Side-chain replacements in a minibinder against a Marinobacter Rap1a domain protein

The starting design is a 63-residue minibinder with three helices, and it has no reliably modelled position on its target, a Rap1a immunity protein domain-containing protein from Marinobacter. All structures and binding outcomes here are computed, and none of the binders has been made or measured.

Target sequence: MRFKFLAVFFTVVLLAPSFANADAEEILRQCKLAISDPEEIDRNPILAGIDIGFCFGYLRGVSDYATGTAFMADDQLNMVKSCRPERVDNKQLARIVVQFLEKNPSYHHLEQTTLVALALKQAFPCN

Starting binder sequence: SLEEEAERLYEENKRLNEELSKEAAEIIKKLYKEFKENGVDPLAVIYFLEGMIEFLKEYKKSQ

This is the structural model for those sequences.
Amino acid sequence: MRFKFLAVFFTVVLLAPSFANADAEEILRQCKLAISDPEEIDRNPILAGIDIGFCFGYLRGVSDYATGTAFMADDQLNMVKSCRPERVDNKQLARIVVQFLEKNPSYHHLEQTTLVALALKQAFPCN
Amino acid sequence: SLEEEAERLYEENKRLNEELSKEAAEIIKKLYKEFKENGVDPLAVIYFLEGMIEFLKEYKKSQ
């Protein structure tokens, strides 16, 4: 009897959501929506637009910070530095981040900004 | 009466606009805070708005 109660308790604990993965899963969800065909959207387009806008705004914001700033000239900022070409659009940024996250599930416990910065550094390394 | 219906529609429109304004403000505040906490220029909210508009224009064309 005690072993059966422990098994049930252990199962419930394992089903509890992991807070460390929530940020990675949310940005992945939003950016996958952003690279889908617009005609395949099967929900309220305004609500979809909020998710997609967040993806584009967040990725562009991290990318501009990582490319164009040196006012945080310490070693930690050098690790997130990337050199995005001017002609890279929002959908290309989203595809890069989606591909990185899907290829690297072991990183999903990292903070969302760190994940995006790593994806951009891999895609657009500075010389 | 026509005047009563016009006033009802005006008050309903005003109420809906106030609700939308509160929801929009909450979204913008959340984005500003999230960008700031991650060391990103908080005015990246502009990029959010541009991306949303770009999508909605594409969606409209696909209909």

Every replacement is in the binder. Each variant is built on the running best, initially the starting design, and compared with it.

1. What happens when F55→E and S62→V are made together in the third helix? Result: The pair is predicted to be damaging. It trades an aromatic ring for a negative charge and a small polar side chain for a branched nonpolar one. Neither design settles on the target, so there are no contacts to explain the decline.

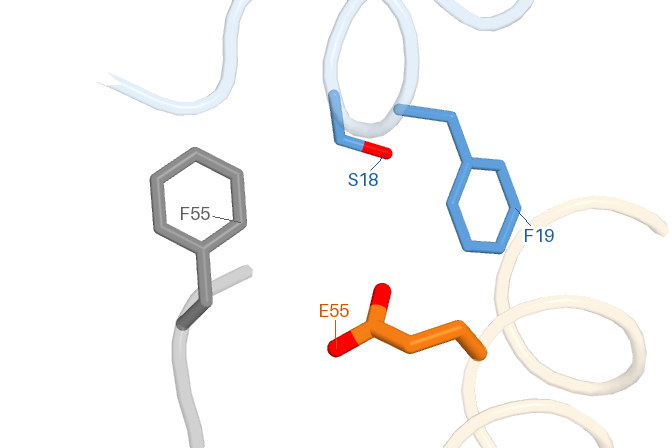
Binder F55→E with target S18 and F19, the old side chain in gray, the new one in orange and target residues in blue, as in all the close-ups. Only one of the repeated predictions is pictured each time, with dashes for its possible hydrogen bonds; the text goes by what most predictions agree on, which may be fewer bonds.

2. How does the binder respond to F35→N in the second helix with L56→I in the third? Result: Predicted affinity is lower, and the binder's position remains uncertain. Asparagine and isoleucine generally suit helices less well than the residues they displace, but either change could be responsible.

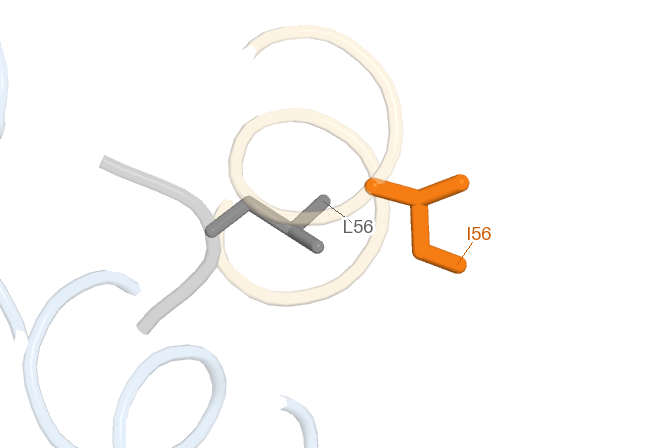
A close-up of the binder's L56→I replacement.

3. What follows from E34→D in the second helix and E58→R in the third? Result: This combination is predicted to be damaging. One replacement shortens an acidic side chain and the other reverses a charge. With no dependable model of the complex, neither can be tied to a target residue.

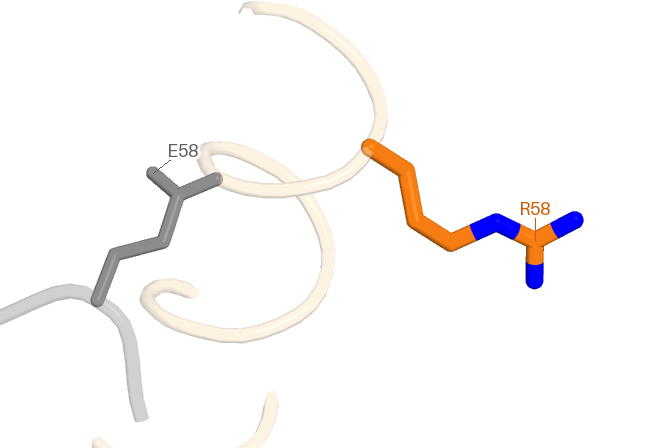
A close-up of the binder's E58→R replacement.

4. What is the effect of F55→L alone? Result: The variant has lower predicted affinity and still no settled position. Leucine stays nonpolar but gives up the ring. Since the variant with glutamate here also fares worse, phenylalanine may be preferred, though no contacts yet show why.

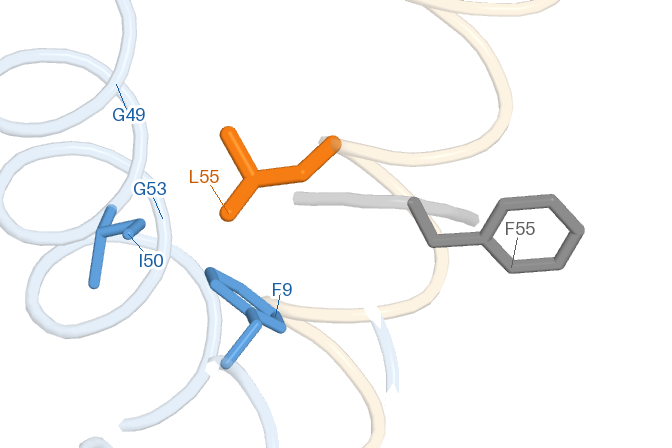
Binder F55→L with target F9, G49, I50 and G53.

5. How does V40→L, in the loop between the second and third helices, fare? Result: The replacement is predicted to be damaging. Leucine adds a little nonpolar bulk, but the binder's placement stays unresolved and the cause is unclear.

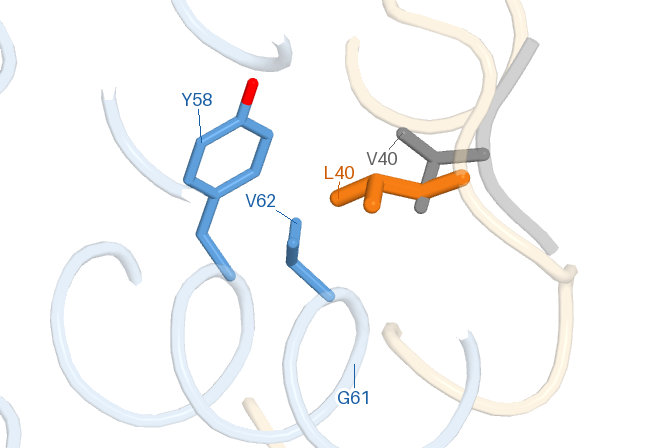
Binder V40→L with target Y58, G61 and V62.

6. What do Y47→T and E58→V, both in the third helix, do together? Result: Predicted affinity is lower, again without a well-defined complex. Losing the tyrosine ring could matter, as could adding beta-branched residues to a helix, and the variant does not separate these possibilities. The starting design remains the running best.

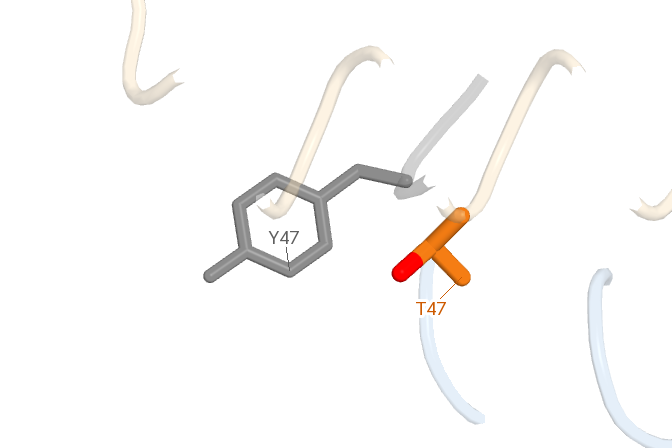
A close-up of the binder's Y47→T replacement.

7. What happens with M52→F in the third helix? Result: This is predicted to be highly advantageous. The binder now takes a well-defined position, with F52 lying against target G49 and I50. Glycine has no side chain and leaves an open patch on the target helix, which a flat, rigid ring plausibly covers better than flexible methionine. Nearby, binder F48 meets target I50, G53 and F54, while binder A24 and I27 rest on target I46. This variant becomes the running best.

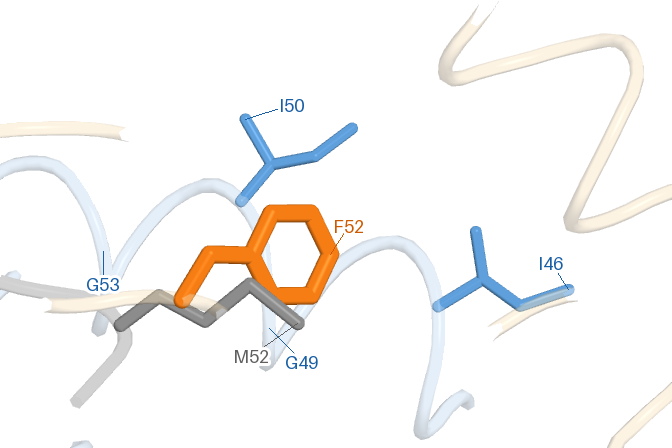
Binder M52→F with target I46, G49, I50 and G53.

8. What does N17→L in the first helix do? Result: Predicted affinity is much lower, and the binder no longer holds a definite position. N17 has no persistent contact with the target, so the interface does not explain this. An indirect effect on how the binder's own helices fit together is possible.

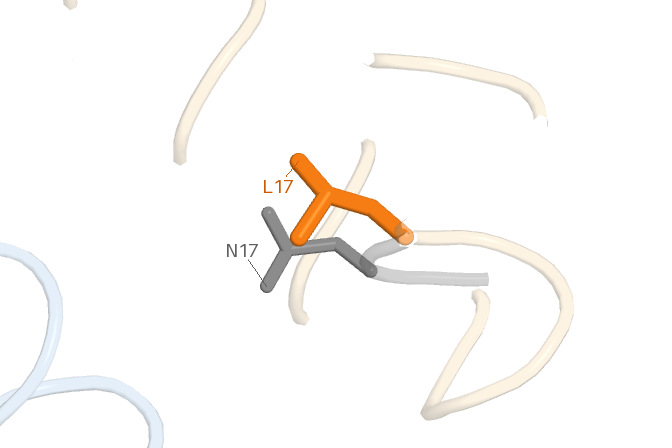
A close-up of the binder's N17→L replacement.

9. How do L31→F and E34→R, both in the second helix, fare? Result: Together they are predicted to be severely damaging. L31 only grazes target I50, and E34 has no lasting target contact. In the variant, F31 lies against target F54 and G57, and R34 rests on target F54 and hydrogen-bonds to Q112. The binder shifts, bringing its F35 onto target Y58 and its N38 onto target T113. However, binder A24 and I27 leave target I46, and binder E54 leaves target F56. The new contacts apparently fail to make up for those given up.

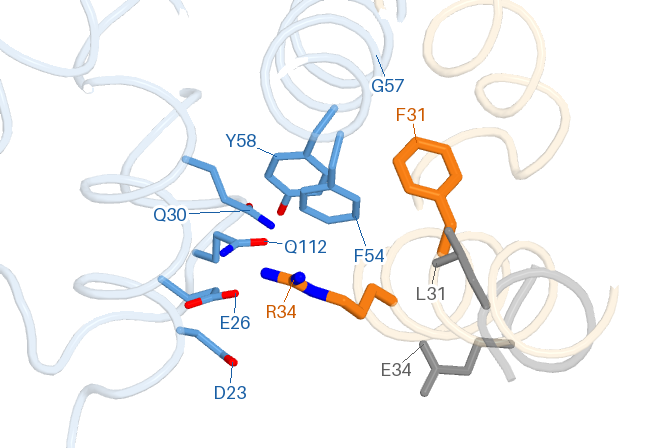
Binder L31→F and E34→R with target residues including F54, G57, Y58 and Q112.

10. What about E34→K alone? Result: The variant has much lower predicted affinity. Unlike glutamate, the lysine settles against target F54, and the binder moves so that its F35 and N38 reach target Y58. The same contacts with target I46 and F56 are lost as in variant 9. A positive side chain at 34 may therefore be enough to draw the binder into a less favorable position.

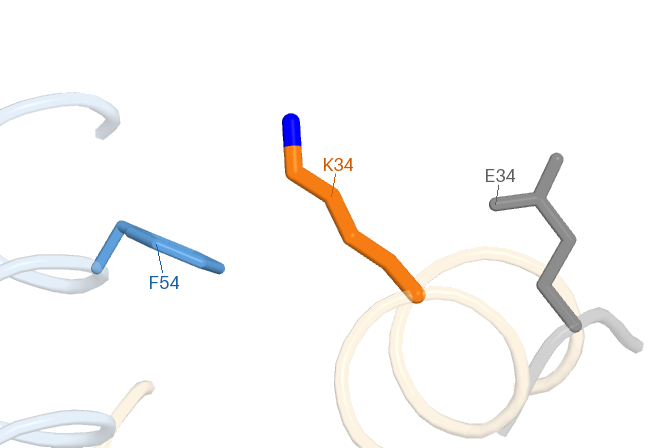
Binder E34→K with target F54.

11. What is the effect of F48→M in the third helix? Result: It is predicted to be very damaging. F48 fits against target I50, G53 and F54, whereas the methionine variant has no reliable placement. The ring probably fills the space over G53 and meets the flanking nonpolar side chains in a way that a slender chain cannot.

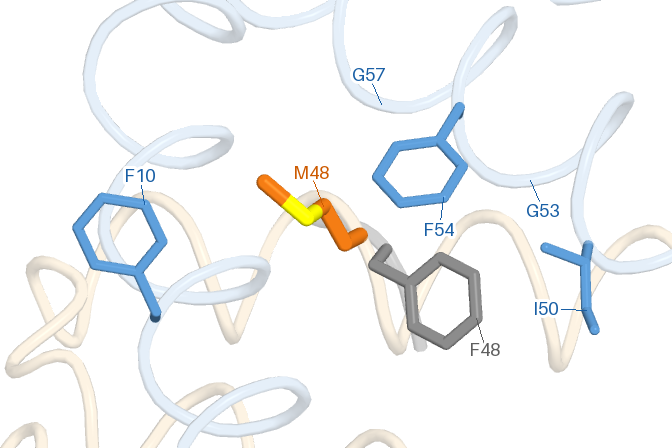
Binder F48→M with target F10, I50, G53, F54 and G57.

12. How does the binder respond to S21→Q, in the link between its first two helices? Result: Predicted affinity is far lower, and the complex becomes ill-defined. S21 just brushes target I46. Glutamine might crowd that residue or disturb the link, but so light a contact leaves the explanation uncertain.

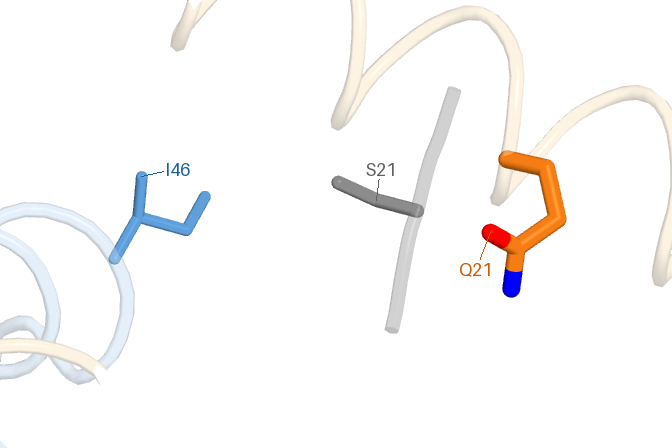
Binder S21→Q with target I46.

13. What follows from F35→Y, which adds a hydroxyl in the second helix? Result: The replacement is predicted to be strongly damaging. F35 makes only glancing contact with target F54, while Y35 lies against target G57 and Y58. The binder slides, placing its V40 on target Y58 and G61 and its F52 on target I46. As in variants 9 and 10, binder A24 and I27 lose target I46 and binder E54 loses target F56. The recurring pattern suggests that moving toward Y58 is a poor exchange.

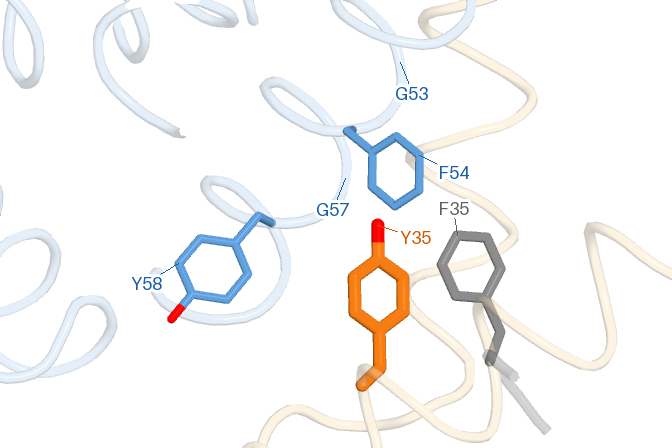
Binder F35→Y with target G53, F54, G57 and Y58.

14. What happens with E54→A in the third helix? Result: Predicted affinity is lower. Binder E54 rests against target F56 and N90 and hydrogen-bonds to N90. Alanine scarcely reaches N90 and has no polar side-chain group to make that bond, and the binder shifts. Both the length and the polar tip of glutamate probably help here.

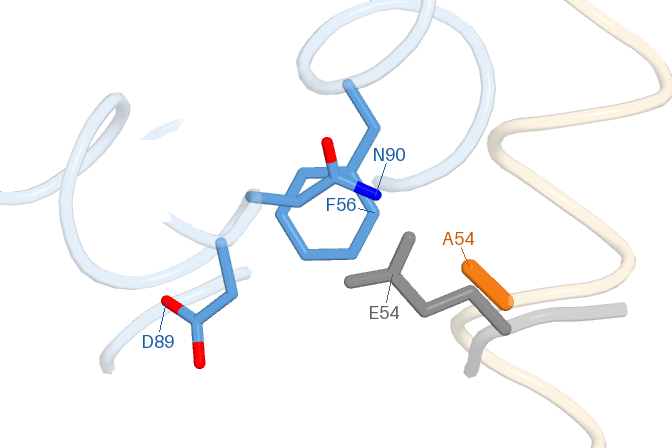
Binder E54→A with target F56, D89 and N90.

15. How does F48→L fare? Result: Predicted affinity is much lower. The fit of F48 against target I50, G53 and F54 again gives way to an uncertain placement. Leucine and methionine are both nonpolar, so their shared outcome suggests that this position needs the size and flat shape of the ring. The M52→F design is still the running best.

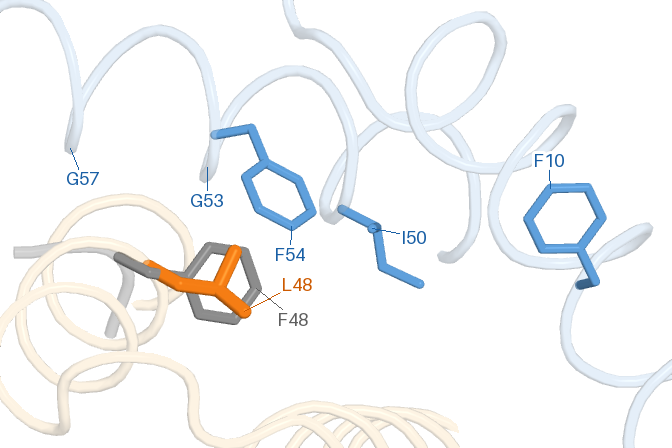
Binder F48→L with target F10, I50, G53, F54 and G57.

16. What do N13→L in the first helix and F52→Y in the third do together? Result: The pair is predicted to be advantageous. Y52 keeps the ring against target G49 and I50 and adds a hydrogen bond to the backbone of target I46. The binder adjusts, and its F55 takes over the contact with target F56 from its E54. Position 13 has no sustained target contact before or after. The hydrogen bond is an appealing explanation, but L13 could contribute through the binder's fold, and neither replacement is tried alone. Both are carried into the new running best.

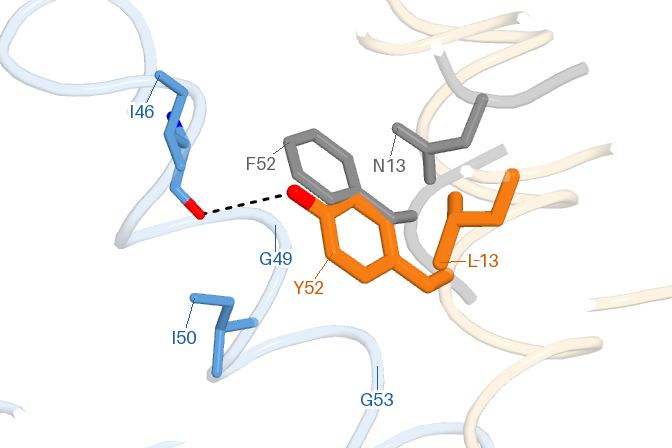
Binder F52→Y and N13→L with target I46, G49, I50 and G53.

17. What is the effect of L31→A in the second helix with Y52→F in the third? Result: This variant has far lower predicted affinity. A31 gives up the light touch of leucine on target I50. F52 lies against target I46, G49 and I50 but cannot make the tyrosine's hydrogen bond. The binder shifts, its F55 meeting target A48 and its E58 forming a salt bridge with target K91, while its E54, F55 and Y59 lose their packing on target N90, F56 and I41, respectively. Phenylalanine at 52 serves well in variant 7, so the smaller side chain at 31 may share the blame, but the effects cannot be separated.

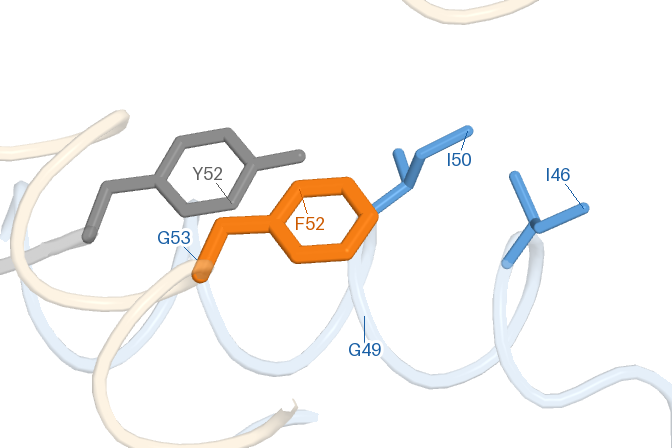
Binder Y52→F with target I46, G49, I50 and G53.

The best design overall is variant 16, which differs from the start by N13→L and M52→Y. Its predicted affinity is far higher than the starting design's, and its interface is modelled with confidence.

Final binder sequence: SLEEEAERLYEELKRLNEELSKEAAEIIKKLYKEFKENGVDPLAVIYFLEGYIEFLKEYKKSQ

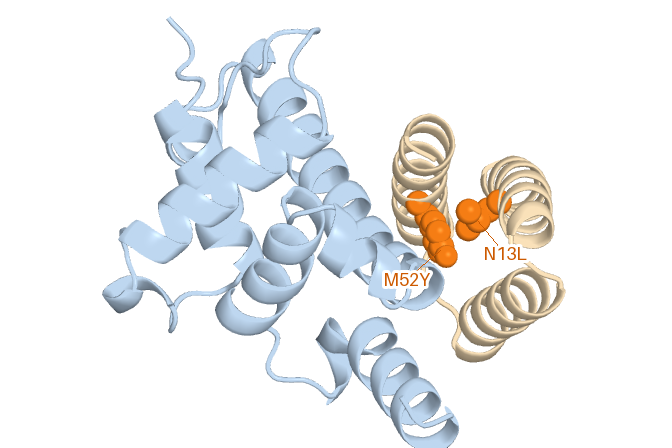
The final complex, with the target in pale blue, the binder in pale orange and the side chains that differ from the start as orange spheres.

For this target, the predictions favor a binder that lays aromatic rings along a helical face rich in glycine and nonpolar residues. The best-supported needs are phenylalanine at binder position 48, against target I50, G53 and F54, and a ring at 52, against target G49 and I50. Tyrosine at 52 also hydrogen-bonds to the target's I46 backbone, although its advantage is seen only alongside L13.

The rest of the third helix extends this modelled interface. Binder F55 covers target I41, G49, I52 and F56. Binder Y47 lies along target G57, R60, G61 and D64 and hydrogen-bonds to D64, while binder Y59 rests on target I41 and P45 and hydrogen-bonds to D42. The case for these tyrosines rests mainly on their contacts, since neither is replaced alone. At binder position 54, the predictions favor a long polar side chain that can bond to target N90. Nonpolar A24 and I27 in the second helix hold target I46.

The predictions disfavor methionine or leucine at binder position 48, alanine at 54, and changes such as E34→K or F35→Y that add contacts near target Y58 while pulling A24 and I27 off target I46. They also favor keeping binder N17 and S21, which seem to matter despite having little or no contact with the target.